Mutating a helical minibinder against a BolA family protein

The binder covered a surface made of a short helical region, the neighbouring strands and the loops that join them. This surface, which mixes aliphatic side chains with polar and charged ones, belongs to a BolA family transcriptional regulator from Gammaproteobacteria. The binder was a 66-residue chain of two helices.

Target sequence: MLAQEVETRIKTKLQDAEVKVEGEDCSFAVVVLSESFRGMPVVRRQQTVLAAFSDVLQTGELHALSVKAHTPEEWRSFQQGSLTQIEM

Starting binder: SLREMRAIRRGFMPMLRTLVEDFAEEVRRGRASRRDVEDFIELIREQTSIFIGLMRRARAELAAAQ

Structures and outcomes alike came from a computer model of the interface, and nothing was measured at the bench. Each trial was made on the template, meaning the best design up to that point, and was compared with it. All mutations were in the binder.

Trial 1 was E26L, at a first-helix glutamate that rested against target V42. Predicted affinity was essentially unchanged, and the template was kept. The leucine also lay against V42. Elsewhere, hydrogen bonds formed to target Q46 and Q47, while contacts with P41 and T59 were lost. A more hydrophobic partner for the valine apparently offered no net advantage.

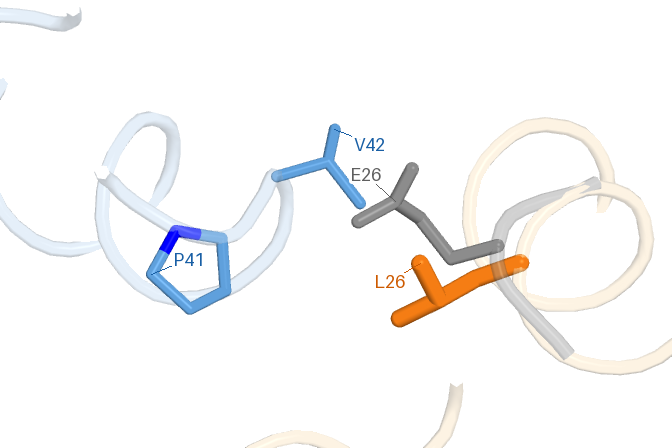
E26L beside target P41 and V42, with the old side chain in gray, the new one in orange and target residues in blue. In every panel, a dashed line is a polar contact in that particular model; a bond that most other predictions lack is treated as absent in the text.

Trial 2, A7Y, replaced a first-helix alanine that grazed target S27 and H63. The calculation disfavored it. Despite its size, the tyrosine made only marginal contact with H63, and binder L54 shifted from H63 to target G60. The ring may have disturbed this end of the interface without finding a partner of its own.

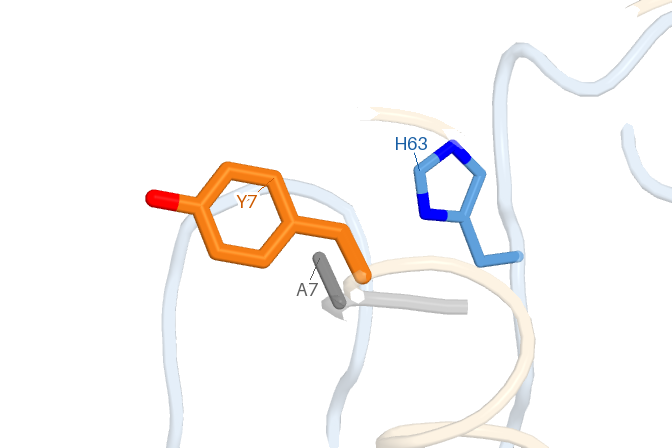
A7Y near target H63.

Trial 3 combined E4H, G11Q, D36L and L54G. On the first helix, E4 skimmed target H63, and G11 lay close to target S27, A64 and S66. On the second, D36 sat against target P41 and V43, and L54 against H63. Predicted affinity was far lower, and the binder could not be placed reliably. Crowding at position 11 or a helix-loosening glycine at 54 could be responsible, but neither was tested alone.

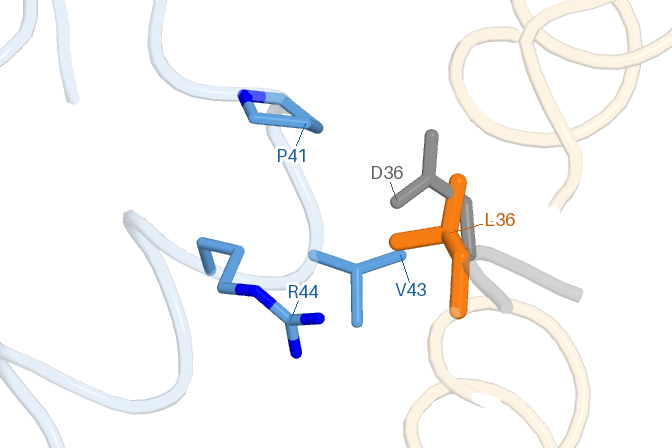
D36L with target P41, V43 and R44.

Trial 4 made E4R, I8A, E26Y and F40K. Binder I8 pressed against target H63, which E4 only brushed, while E26 met target V42 and F40 just reached target V43. The set was strongly disfavored by the calculation. With no dependable model of the complex, the cause remained open, although shrinking I8 would plausibly remove hydrophobic cover from the histidine ring.

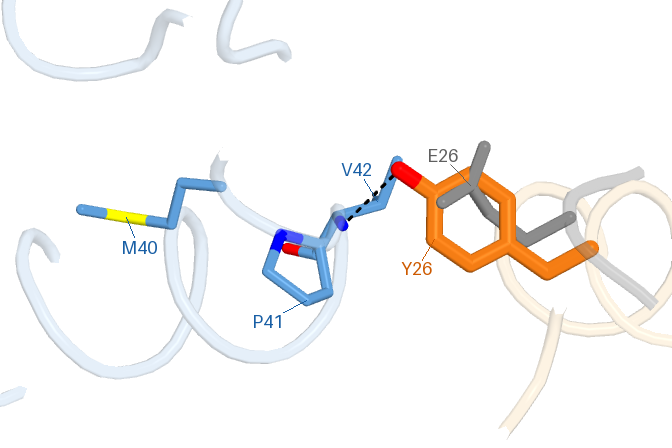
E26Y with target M40, P41 and V42.

Trial 5 was M15I. This methionine, midway along the first helix, lay across target strand residues L65 and S66 and made a backbone hydrogen bond with S66. The mutation was predicted to diminish binding greatly. Isoleucine contacted A64, L65 and S66, but the hydrogen bond disappeared, as did the contact between binder T18 and target K68. Hydrophobicity alone seemed insufficient here: a long, flexible side chain probably fits along the strand better than a shorter one branched next to the backbone.

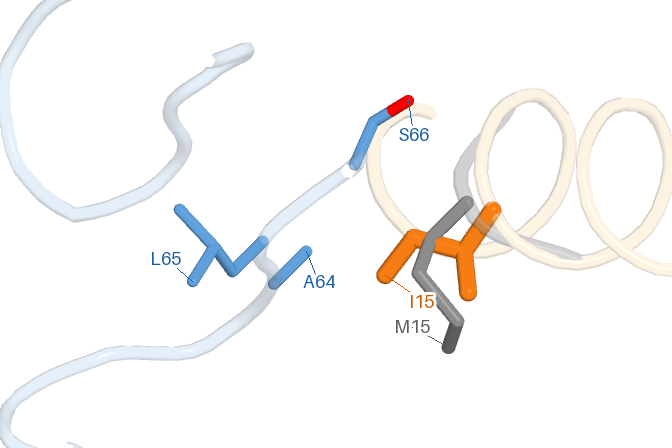
M15I against target A64, L65 and S66.

Trial 6 changed the second helix with D39S, L54R and R57G. D39 had touched target V43, L54 had touched target H63, and R57 had hydrogen bonded to the backbone of target T59. Predicted affinity was lower. S39 kept its contact, and R54 lay against target G60 and H63 while hydrogen bonding to the backbone of L57, L62 and H63. G57 had no lasting contact. Losing the bond to T59, or putting glycine in a helix, may have outweighed the new hydrogen bonds.

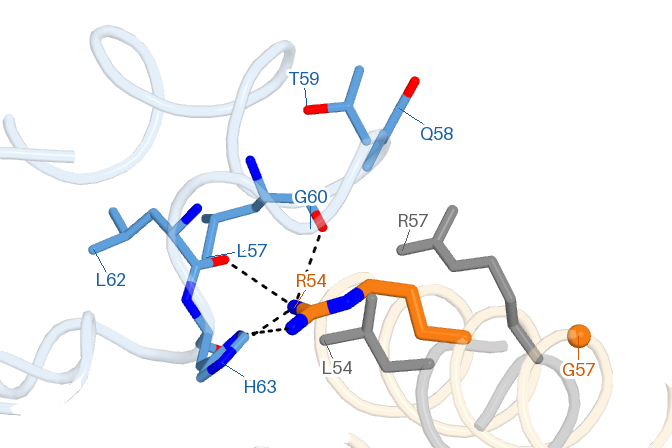
L54R and R57G with target L57, Q58, T59, G60, L62 and H63.

Trial 7 brought together F12M, D39S and L43Y. Binder F12 lightly touched target A64, while D39 and L43 sat against target V43 and Q47, respectively. The calculation heavily disfavored this variant and gave no trustworthy arrangement of the two chains. D39S had been compatible with a defined complex in trial 6, so suspicion fell more on the loss of F12 or the bulkier, more polar residue at 43.

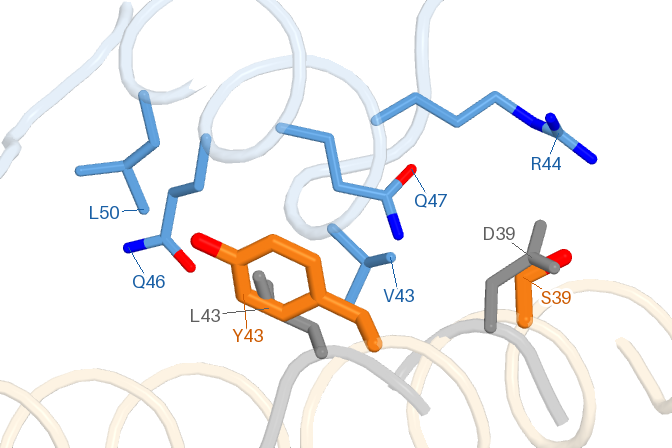
L43Y and D39S with target V43, R44, Q46, Q47 and L50.

Trial 8 comprised I8L, L16M, D22T and Q47H. I8 contacted target H63, and L16 had no regular partner on the target. D22 touched target V42 and formed a salt bridge with K68, and binder Q47 grazed target L50 and L57. Predicted affinity was much lower. The binding position became uncertain, leaving no contacts to explain the result, though threonine could not have kept the salt bridge.

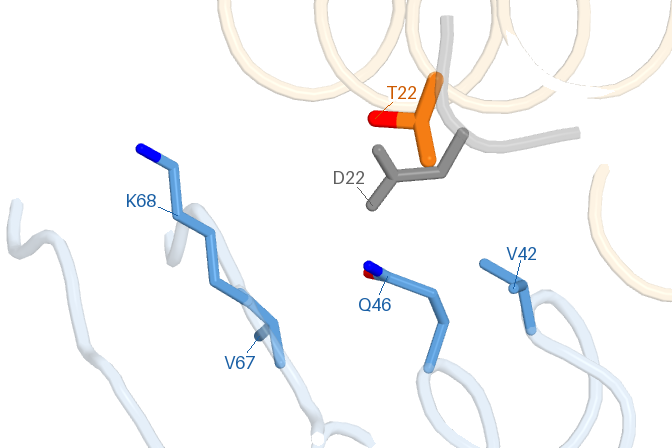
D22T with target V42, Q46, V67 and K68.

Trial 9 made D22A, I41R and S49A. Of the old residues, only D22 consistently engaged the target, at V42 and K68. The calculation rated the variant level with the template, which stayed in place. A22 scarcely reached V42, and both the salt bridge and binder T18's contact with K68 were gone. Unless the other mutations compensated, the salt bridge contributed little, making its loss an unlikely explanation for trial 8.

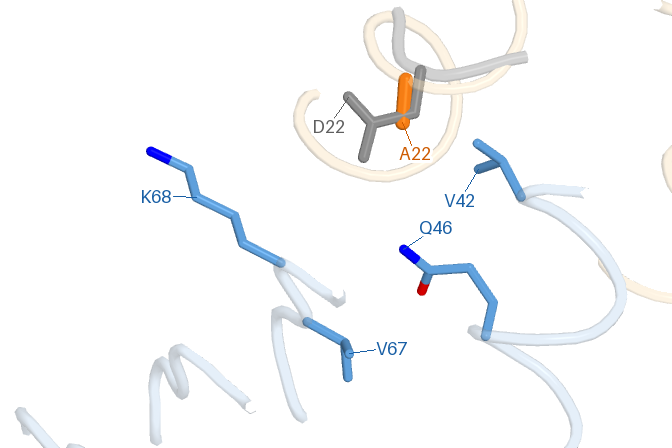
D22A with target V42, Q46, V67 and K68.

Trial 10, D22E, lengthened the same aspartate beside target V42 and K68 by one methylene. This was predicted to boost binding, and the variant became the template. E22 lay along K68 and hydrogen bonded to target H70. Binder E26 gained a hydrogen bond to the V42 backbone, L54 met target G60, and L43 moved from target Q47 to Q46. Since the charge was unchanged and alanine had been tolerated, the extra reach toward H70 was the likely benefit.

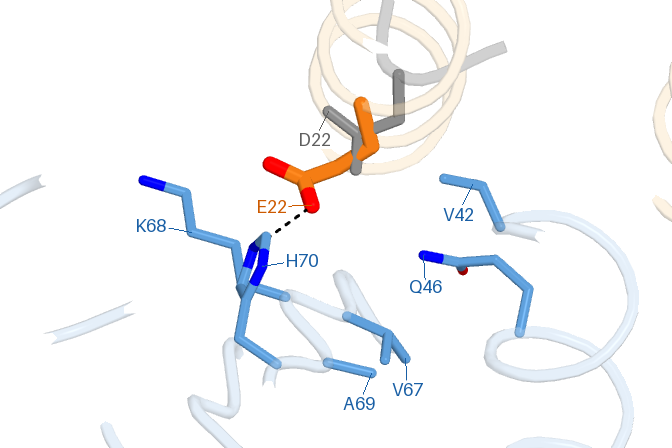
D22E with target V42, Q46, V67, K68, A69 and H70.

Trial 11 applied A7S, I8L and E25R to the first helix. A7 had been at the fringe of target S27 and H63, I8 had rested on H63, and E25 had lacked a stable contact. Predicted affinity was higher, and all three mutations were carried forward. S7 hydrogen bonded to H63 and the backbone of target D25, L8 stayed on H63, and R25 lay against target F78. Binder R10 also formed a salt bridge with D25, while L43 returned to target Q47 and I50 left target L57. A small hydroxyl may suit a spot where tyrosine did not, and arginine can lie flat on an aromatic ring, but the contributions were not separated.

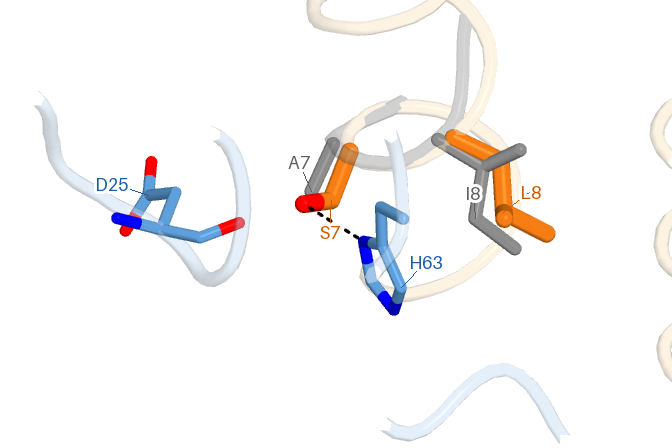
A7S and I8L with target D25 and H63.

Trial 12 was A63L, near the end of the second helix, where alanine made no sustained contact with the target. Predicted binding hardly moved, so the mutation was not adopted. Leucine found no partner either, presumably because the position was too far from the interface.

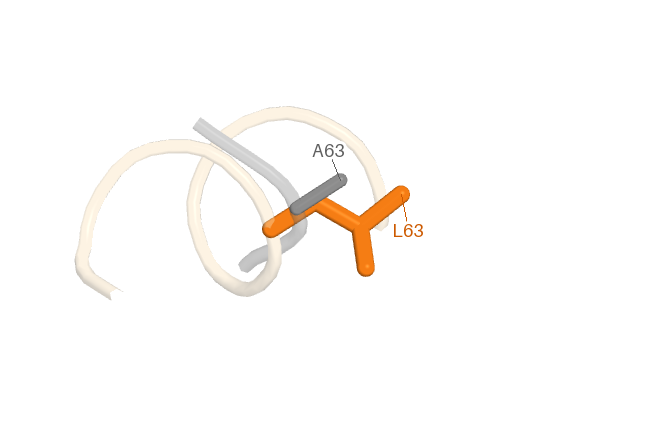
A63L, with no target residue near enough to be drawn.

Trial 13 combined L19A, F23D, R25K and Q47S. L19 lay against target Q46 and R25 against target F78. F23 brushed target V42, and binder Q47 brushed target L50 and L57. Together the mutations were predicted to diminish binding sharply, and no credible complex emerged. Trimming a leucine and replacing phenylalanine with a charge may have damaged hydrophobic packing, at the interface or within the binder.

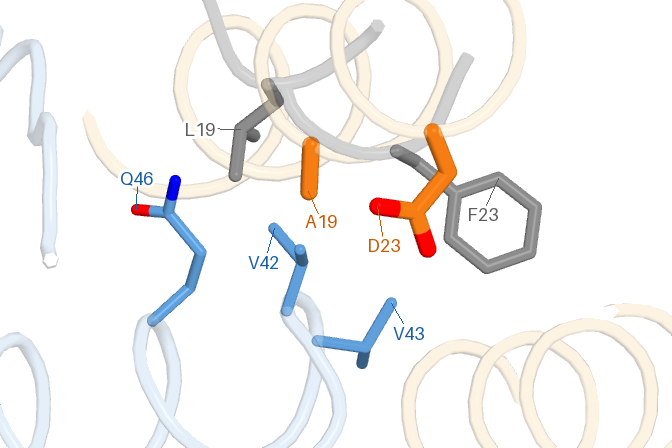
F23D and L19A with target V42, V43 and Q46.

Trial 14 made S7A, D36E and I50S. S7 had hydrogen bonded to target D25 and H63, while D36 and I50 had contacted target P41 and Q58, respectively. The variant was disfavored by the calculation. E36 stayed on P41, but A7 only skimmed H63, S50 only skimmed target L57, and binder R10 lost its salt bridge. This was consistent with a useful role for the S7 hydroxyl, although the smaller, polar residue at 50 could also account for the decline.

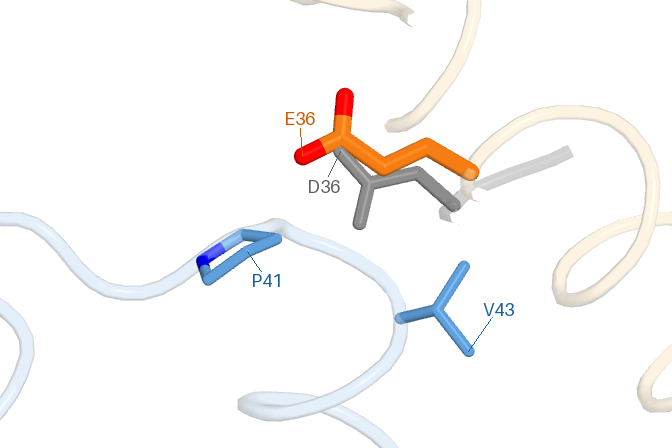
D36E with target P41 and V43.

Trial 15 introduced L19F, F40H, Q47H and G53T. L19 had contacted target Q46, F40 had just reached target V43, binder Q47 had grazed target L50 and L57, and G53 had no persistent contact. The calculation favored the set, which became the new template. F19, H47 and the unchanged M15 all now pressed against target L50, while binder L43 lost its contact with target Q47. H40 remained marginal, and T53 did not engage the target. Enclosing L50 with two rings and a methionine was a plausible source of the gain, though no single mutation could be credited.

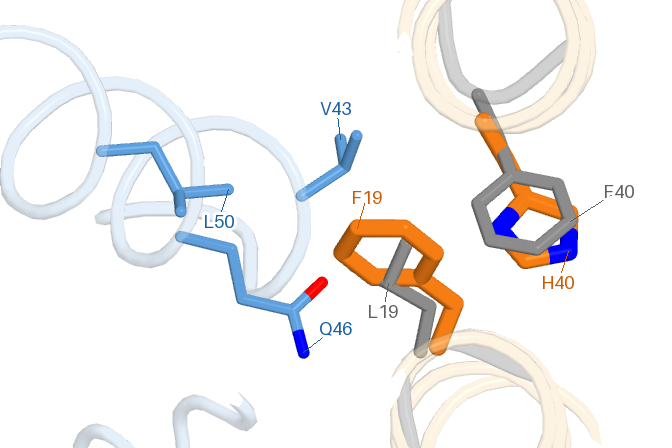
L19F and F40H with target V43, Q46 and L50.

Trial 16 consisted of R29V, D39R and L43F. R29 lay on target F78, and both D39 and L43 lay on target V43. Predicted affinity fell far below that of the template, and the model could not settle on a binding position. Larger side chains may have crowded V43, and valine was probably too short to reach F78. The charge reversal at 39 was another possible cause.

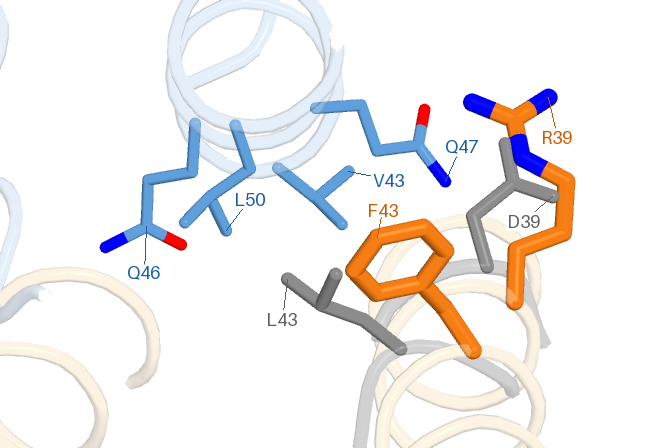
L43F and D39R, overlaid on the earlier design's pose, with target V43, Q46, Q47 and L50.

Trial 17 was F12L, at a phenylalanine in only glancing contact with target A64. This one mutation was strongly disfavored, leaving no reliable placement of the binder. So light a contact did not explain so large an effect. The ring may instead support the binder's own packing or help position nearby M15.

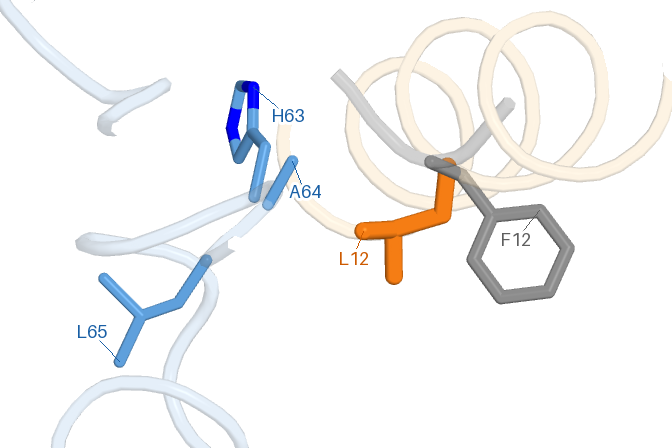
F12L with target H63, A64 and L65.

Trial 18 combined E4H, S7Y, F12V and R29Y. E4 and F12 lightly touched target H63 and A64, respectively, S7 hydrogen bonded to target D25 and H63, and R29 rested on target F78. Predicted affinity was far lower, with no well-defined complex. In light of trial 17, losing F12 might have been enough, and tyrosine was unlikely to reproduce the close hydrogen bonds of S7.

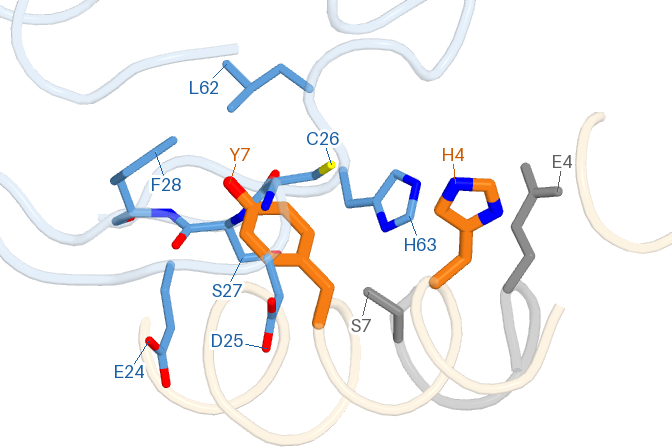
S7Y and E4H, overlaid on the earlier design's pose, with target E24 through F28, L62 and H63.

The best design overall came from trial 15. It carried A7S, I8L, L19F, D22E, E25R, F40H, Q47H and G53T, its modelled interface was confident, and its predicted affinity was far higher than that of the starting binder.

Final binder: SLREMRSLRRGFMPMLRTFVEEFAREVRRGRASRRDVEDHIELIREHTSIFITLMRRARAELAAAQ

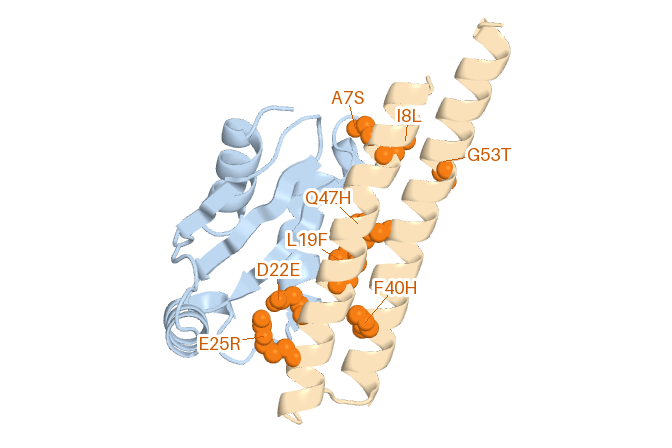
The final complex, with the target in pale blue, the binder in pale orange and the side chains that differ from the start as orange spheres.

For this target, the predictions favored a hydrophobic centre flanked by polar contacts of the right length. At the centre, binder M15 lay along target A64 to S66 and joined the rings of F19 and H47 around target L50. Phenylalanine was preferred at binder position 12 despite its slight contact. At one end, a small hydrogen-bonding serine at 7 and an aliphatic residue at 8 suited target D25 and H63. At the other, glutamate at 22 reached target K68 and H70, glutamate at 26 met the V42 backbone, and arginines at 25 and 29 covered F78. Along the second helix, binder D36, D39 and L43 lay over target P41 and V43, while I50, L54 and R57 followed target Q58 to G60. Of the gains, only D22E was isolated, so the others are best treated as groups.

The calculations argued most directly against isoleucine at 15, leucine at 12 and tyrosine at 7. With less certainty, because the mutations came in sets, they also disfavored aromatic residues at 43, small or charged replacements for the hydrophobic residues at 19, 23 and 50, and glycine at 54 or 57.